# Reading a nanobody interface through its mutants

The starting design is a nanobody set against a putative restriction endonuclease domain-containing protein from Cytophagia.

Target: MTMVKPISSVKWTYERLLQELPSESRYEIRNFNLIGMPAPTIEHQQIVGLIYRLLFQFTFQNQLGEVFISPLDVVFDKGNVCEPDVIFVAKENKQIIGRRNISGSPDLVVEVVSKGSVVRDYIEKKNDYENFGVKEYWLIDPLNETIIVYALENNKYSIFSAVEEQGIAKSKLLDGFELAFEEVFVSE

Starting nanobody: QVQLQESGGGLVQAGGSLRLSCAASERTEYIYAAGWFRQAPGREREFLAQISDKDGSTYYAESVKDRTTISRDNAKNTVYLEMNNLNADDTGIYFCAAVFKSKDRPPSFKIYWGQGTQVTVSS

Here is the predicted structure of the unmutated complex.
Amino acid sequence: MTMVKPISSVKWTYERLLQELPSESRYEIRNFNLIGMPAPTIEHQQIVGLIYRLLFQFTFQNQLGEVFISPLDVVFDKGNVCEPDVIFVAKENKQIIGRRNISGSPDLVVEVVSKGSVVRDYIEKKNDYENFGVKEYWLIDPLNETIIVYALENNKYSIFSAVEEQGIAKSKLLDGFELAFEEVFVSE
Amino acid sequence: QVQLQESGGGLVQAGGSLRLSCAASERTEYIYAAGWFRQAPGREREFLAQISDKDGSTYYAESVKDRTTISRDNAKNTVYLEMNNLNADDTGIYFCAAVFKSKDRPPSFKIYWGQGTQVTVSS
């Protein structure tokens, strides 16, 4: 975003991003618009790391697929590219895993909300993941201390599991995968 | 049942300013965050600004942050967008959106969009 001031009408594609921006830059693309990504806080990284470890352990032990942690580009199409905090690709969907990115819709994504991302995570990314067919979306919100699990049914997201204050959030896609409120939001 | 209605659009001269309003039809005790978006002709909708209900913090798209202010008036259930130094690229339909969090258990989140207001910047 800040490095590109060429023109508000110029479309950004994934090819253009790769050609024109530094390889270490953190950008997303939504409907051909470049979106800058600020550096995460320590708390954000700690939560992302925890979710990655738990999801990886569960999926590895049960031979269900591959788990990735940001930064990693998920390319839905040439004008829509995001970097979800945690990504799961089922073994049956492994063909979308490329050498440098995920090209297609992951089966499960996780976003950990930050102060600047509420509208993006609750409105834009929820809509986009639904529209691109991501089967499950975990929205982990340390600002509210909530976990919402959206599951795709008939091409629409509905809340499958949710916790606030206490309880256990459950995956629909990954039967038996759970995340306790206290694991995420209560620290020692 | 919540309806959002934008107002304040119209024709503006380049270099001028706009002030848009987004009014909610009902009491909005459960608004978690509100945002402004715009859609230029032939383009998709893009994010402009967000205001959080919890602490009133604001966040802006990098392309507009130096000339844009989002604010709210809770007594009027209204969110405002001010933008200065307009140019032709600012022409488009401006939308507000809000994220509502229910008090139900488990909580639900609902998203409401306004119908949009046209802003046209003449050169």

Numbering runs sequentially along each chain, not by an antibody scheme. Every structure and binding outcome here comes from computation, not experiment.

The nanobody's three binding loops (CDRs) and framework surround a helical target patch comprising Val118, Val119, Tyr122, Ile123 and Glu124. At its edges, binder Tyr32 hydrogen-bonds to target Asp141 and Asn144, while binder Asp55 and Lys101 form salt bridges with target Lys115 and Glu164, respectively. Each mutant is compared with the parent sequence, the best design so far.

## 1. D53W and F109L

Problem: What follows from D53W in CDR2 and F109L in CDR3?

Solution: Predicted affinity decreases sharply, and the mutant has no reliable placement. Binder Asp53 has no steady contact to lose, but Phe109 lies against target Tyr122 and Ile148. Either tryptophan's bulk or the missing phenyl ring could be responsible.

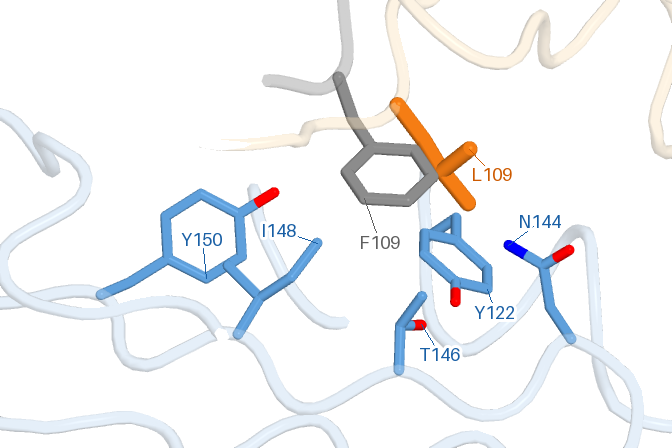
F109L near target Tyr122 and Ile148, with the old side chain gray, the new one orange and target residues blue. The close-ups each come from a single predicted structure, whose polar contacts are dashed; the discussion ignores those that don't recur across predictions.

## 2. K101S and R105H

Problem: How does CDR3 respond to K101S and R105H?

Solution: The mutant is predicted to bind far worse. Ser101 only grazes target Asn144, and the salt bridge to Glu164 is gone. His105 loses arginine's faint touch on target Glu164 and Glu165. Removing positive charge beside these acids probably hurts, though other contacts also shift.

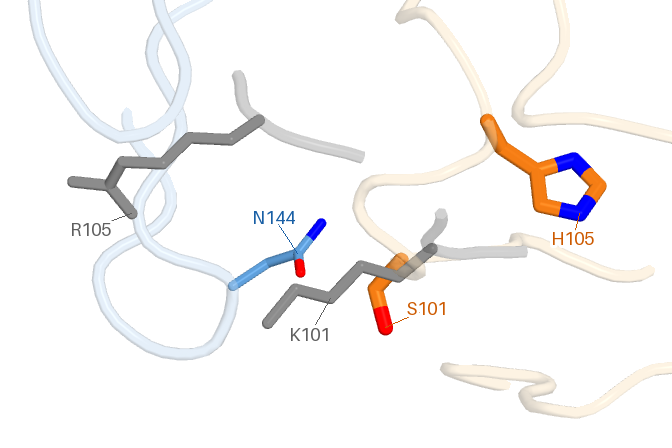
K101S and R105H with target Asn144, the old binder laid onto the new pose.

## 3. Y32D, P107L and F109Y

Problem: What if Y32D in CDR1 joins P107L and F109Y in CDR3?

Solution: They are predicted to destabilize the complex greatly, leaving its arrangement uncertain. Aspartate replaces a ring resting on target Val118 and Tyr122, and may repel Asp141. The other mutations alter residues touching target Glu164 and Ile148, so blame cannot be divided.

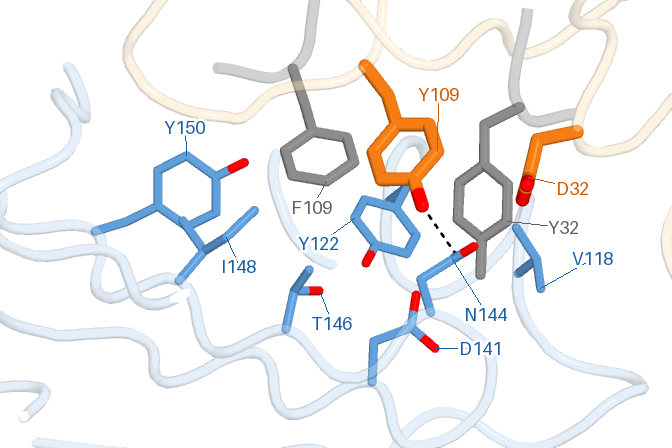
F109Y and Y32D among target Val118, Tyr122, Asp141 and Ile148.

## 4. G35V and P107A

Problem: Where do G35V in CDR1 and P107A in CDR3 lead?

Solution: Predicted affinity decreases steeply, with no dependable pose. Binder Gly35 just brushes target Val119 and may lack room for a side chain. Alanine also offers target Glu164 less surface than proline does.

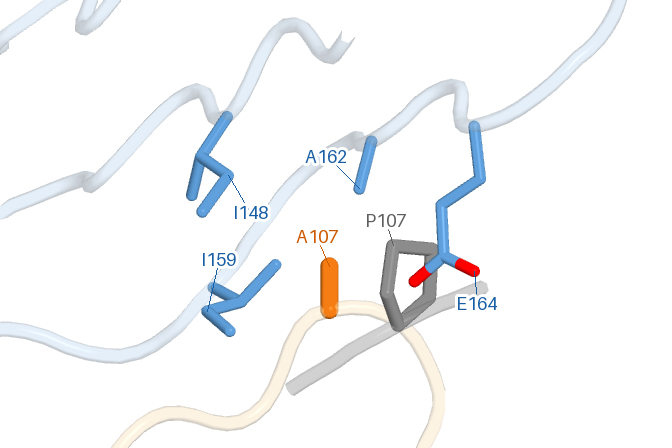
P107A near target Ile148, Ala162 and Glu164.

## 5. A34G and G35N

Problem: What happens when CDR1 takes A34G and G35N?

Solution: This pair is predicted to bind much worse, and its position is unresolved. Both original residues lightly touch target Val119. Glycine might loosen the binder's backbone, while asparagine puts a polar group near a nonpolar surface.

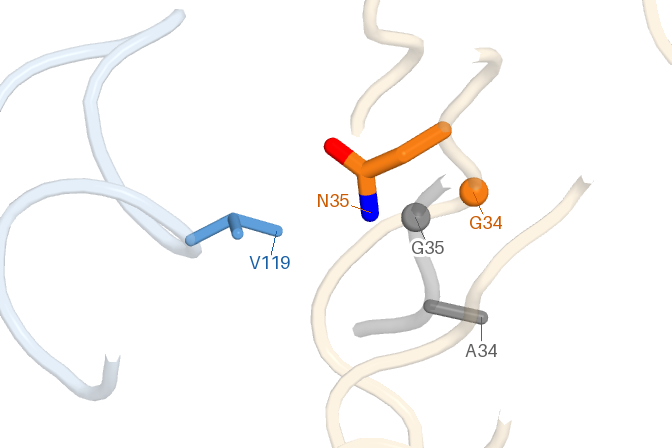
G35N and A34G beside target Val119.

## 6. T28V and P107V

Problem: What comes of T28V in CDR1 and P107V in CDR3?

Solution: Predicted affinity increases, and this becomes the parent sequence. Val107 keeps the contact with target Glu164 and adds Thr146, whereas position 28 stays out of steady contact. Binder Tyr32 gains target Leu143 and Phe109 gains Asn144, although Pro106 leaves Ala162. A compact, branched side chain plausibly fits position 107 well, but its effect is not isolated.

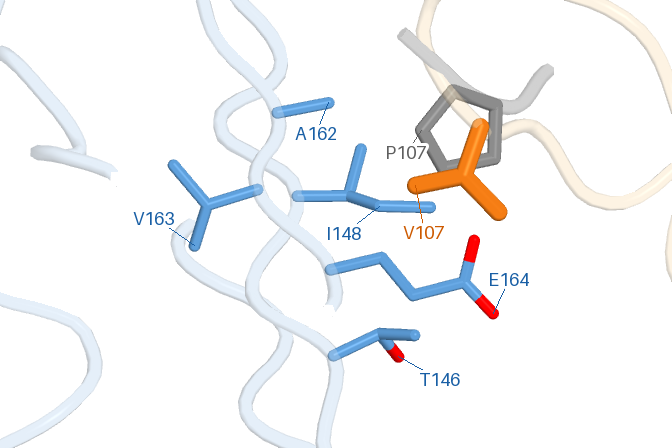
P107V beside target Thr146 and Glu164.

## 7. D55N and I111V

Problem: How do D55N in CDR2 and I111V in CDR3 fare?

Solution: They are predicted to stabilize the complex, and both carry forward. Val111 still rests on target Ile123, but Asn55 gives up the salt bridge to Lys115, and binder Tyr32 loses target Leu143. These contacts do not explain the gain, though they suggest that this bridge is dispensable.

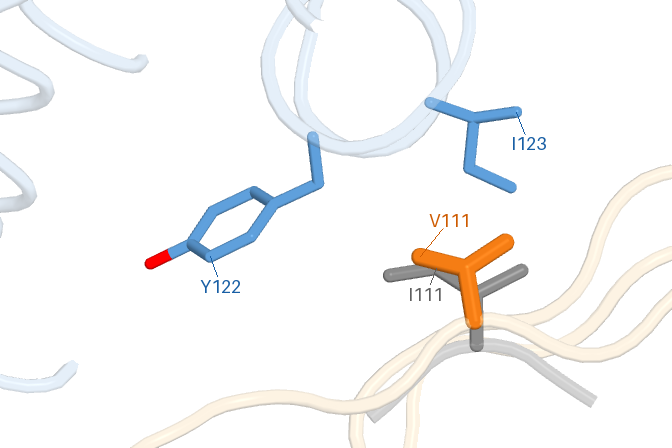
I111V beside target Tyr122 and Ile123.

## 8. S52W, K101H and F109M

Problem: What does S52W in CDR2 do alongside K101H and F109M in CDR3?

Solution: Predicted affinity decreases heavily, and no convincing pose emerges. Tryptophan may be too large where serine meets target Val118. Mostly neutral histidine is a poor partner for target Glu164, and methionine offers Tyr122 no ring. Any of these could matter.

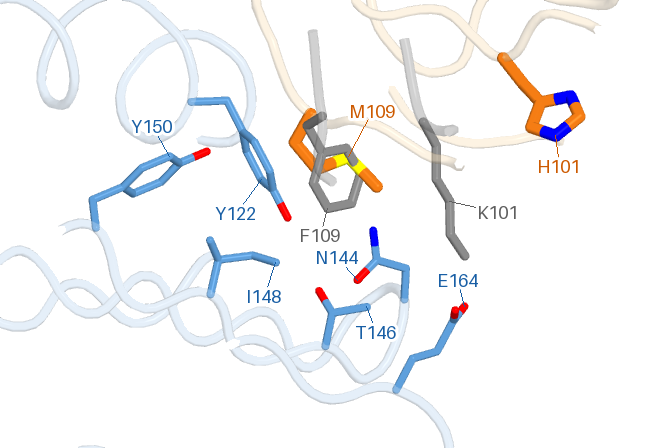
F109M and K101H near target Tyr122, Ile148 and Glu164, the mutant laid onto the earlier design's pose.

## 9. Y32F and S57R

Problem: What is the effect of Y32F in CDR1 with S57R in CDR2?

Solution: The mutant is predicted to bind far worse and cannot be placed reliably. Phenylalanine lacks the hydroxyl that tyrosine can offer target Asp141. Arginine, meanwhile, introduces positive charge where serine skims target Lys115, so repulsion is another candidate.

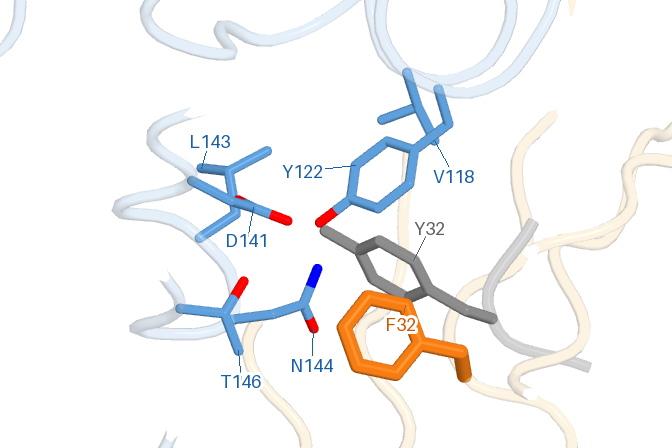
Y32F among target Val118, Tyr122, Asp141 and Asn144.

## 10. G35H and F109Y

Problem: How does the binder take G35H in CDR1 with F109Y in CDR3?

Solution: The pair is predicted to destabilize the complex severely, with no trustworthy pose. Histidine may crowd the space near target Val119. Tyrosine preserves the ring facing target Tyr122 and Ile148, but adds a hydroxyl that could be costly to bury.

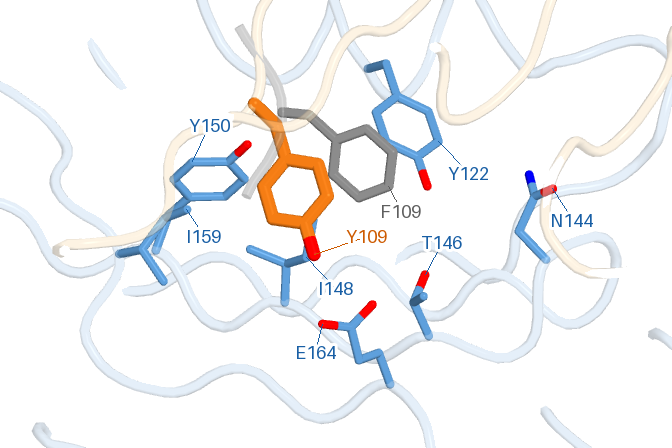
F109Y near target Tyr122, Ile148 and Tyr150.

## 11. G35E and K101R

Problem: What results from G35E in CDR1 and K101R in CDR3?

Solution: Predicted affinity decreases greatly, and the binding arrangement is unclear. Arginine retains the charge that pairs with target Glu164, so suspicion falls more on glutamate near nonpolar Val119. Valine, asparagine, histidine and glutamate at binder position 35 all accompany large losses, suggesting limited room, although none is tested alone.

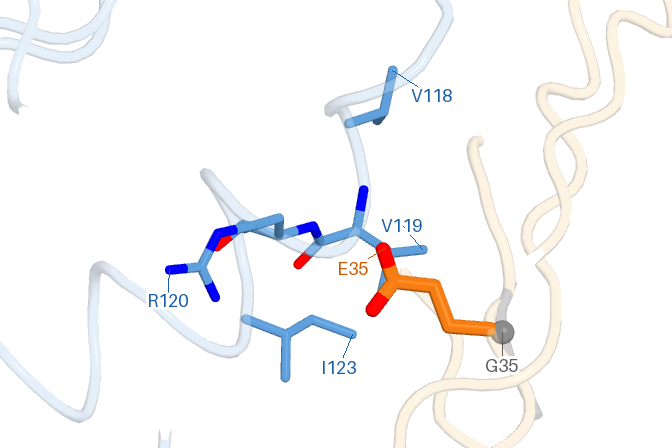
G35E near target Val119 and Ile123, the mutant laid onto the earlier design's pose.

## 12. Y32R and S108N

Problem: What about Y32R in CDR1 with S108N in CDR3?

Solution: This mutant is predicted to bind much worse. Yet Arg32 forms a salt bridge with target Asp141 and still touches Val118, Tyr122 and Asn144, while Asn108 firms up a faint contact with Ile159. The contacts alone do not account for the loss. Perhaps tyrosine's combination of ring and hydroxyl matters, since aspartate, phenylalanine and arginine each lack it.

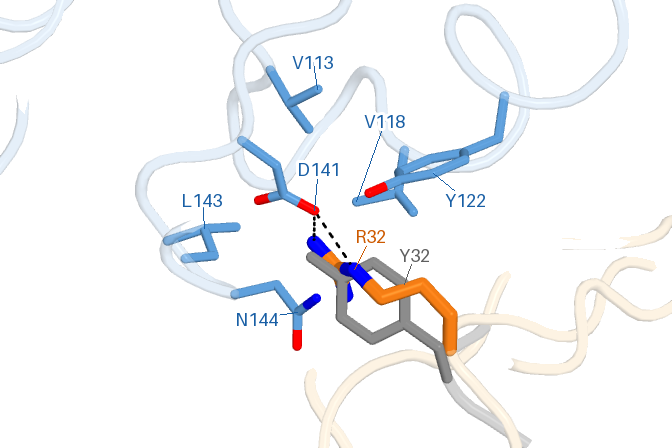
Y32R among target Val118, Tyr122, Asp141 and Asn144.

## 13. V107L and V111F

Problem: What do V107L and V111F do to CDR3?

Solution: Predicted affinity decreases sharply, leaving the pose in doubt. The binder's valines sit against target Glu164 and Ile123, respectively. Both replacements are larger, so overfilling either site is plausible despite the similar nonpolar chemistry.

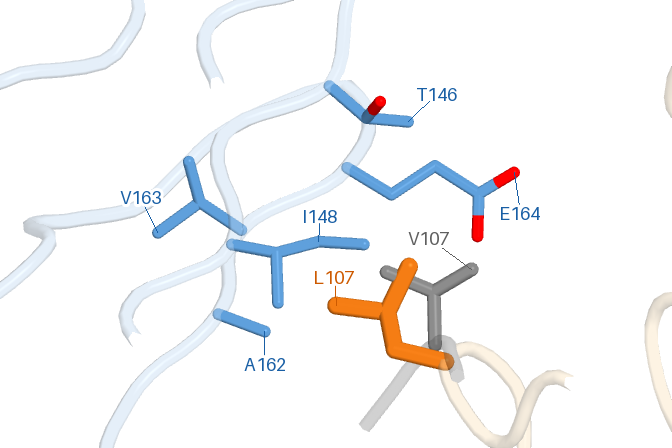
V107L near target Thr146, Ile148 and Glu164.

## 14. E29S, S52L and Y59V

Problem: How does E29S in CDR1 combine with S52L and Y59V in CDR2?

Solution: The trio is predicted to bind better and becomes the parent sequence. Leu52 keeps target Val118 and adds Lys115, perhaps using lysine's nonpolar stem without tryptophan's bulk. Val59 retains target Gly116 but gives up Pro38, and position 29 has no steady contact before or after. Binder Tyr32 also regains target Leu143. The credit belongs to the set.

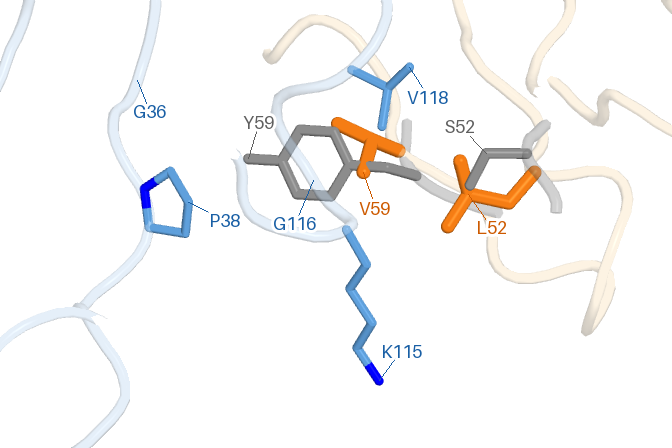
Y59V and S52L near target Pro38, Lys115, Gly116 and Val118.

## 15. D104S and F109L

Problem: What changes when CDR3 carries D104S and F109L?

Solution: Predicted affinity decreases substantially. Position 104 makes no steady contact either way, while Leu109 keeps target Tyr122 but loses Asn144 and Ile148. Binder Tyr32 loses its hydrogen bond to target Asn144, and Val107 leaves Thr146, though new contacts form elsewhere. Leucine seemingly cannot span the surface that phenylalanine covers.

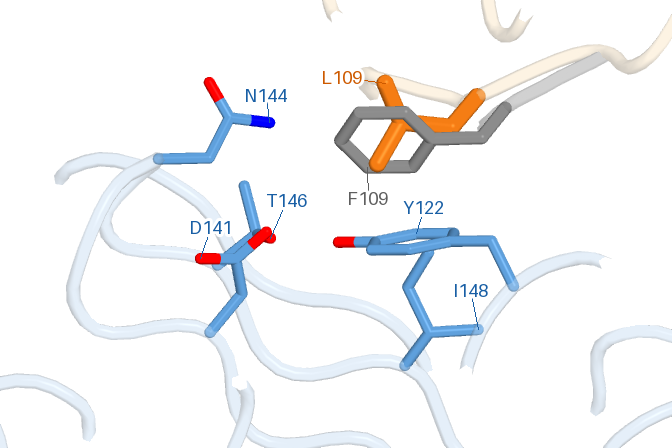
F109L beside target Tyr122, Asn144 and Ile148.

## 16. A33V and F109L

Problem: And what if A33V in CDR1 accompanies F109L in CDR3?

Solution: The mutations are predicted to destabilize the complex strongly, and no pose is secure. Valine may crowd target Val118, where alanine rests. F109L again removes the ring from target Tyr122, Asn144 and Ile148; its poor showing with different partners suggests that it contributes.

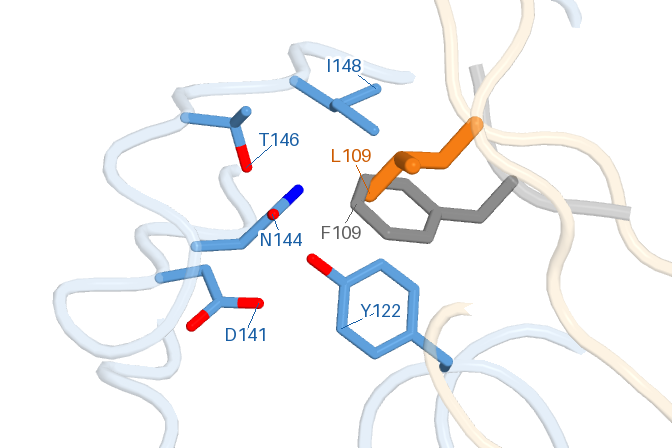
F109L near target Tyr122, Thr146 and Ile148.

## What this target wants

The best design is mutant 14, carrying T28V, E29S, S52L, D55N, Y59V, P107V and I111V. It is predicted to bind far better than the start, with a confidently modelled interface.

Final nanobody: QVQLQESGGGLVQAGGSLRLSCAASERVSYIYAAGWFRQAPGREREFLAQILDKNGSTVYAESVKDRTTISRDNAKNTVYLEMNNLNADDTGIYFCAAVFKSKDRPVSFKVYWGQGTQVTVSS

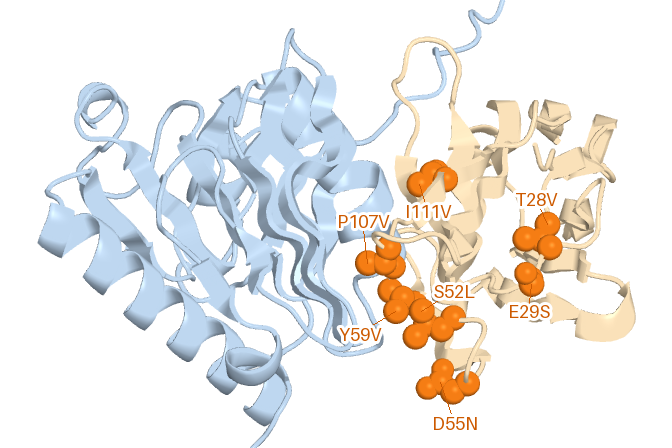
The final complex, with the target pale blue, the binder pale orange and side chains that differ from the start as orange spheres.

The predictions favor nonpolar cover for the target's helical patch. Binder Ala33 meets target Val118, Phe37 and Phe47 meet Val119, and Val99, Val111 and Trp113 meet Ile123. Binder Gln50 anchors this region through hydrogen bonds to the target backbone.

They also favor keeping binder Tyr32 for both packing and hydrogen bonds to target Asp141 and Asn144, Phe109 to span target Tyr122 and Ile148, and Lys101 opposite target Glu164. Modest aliphatic side chains appear to suit binder positions 52 (leucine) and 59, 107 and 111 (valine).

The changes to avoid, by these predictions, are any side chain at binder position 35, large rings at 52 or 111, leucine or alanine at 107, and replacement of Tyr32, Lys101 or Phe109. Because every mutant combines mutations, each preference remains an inference.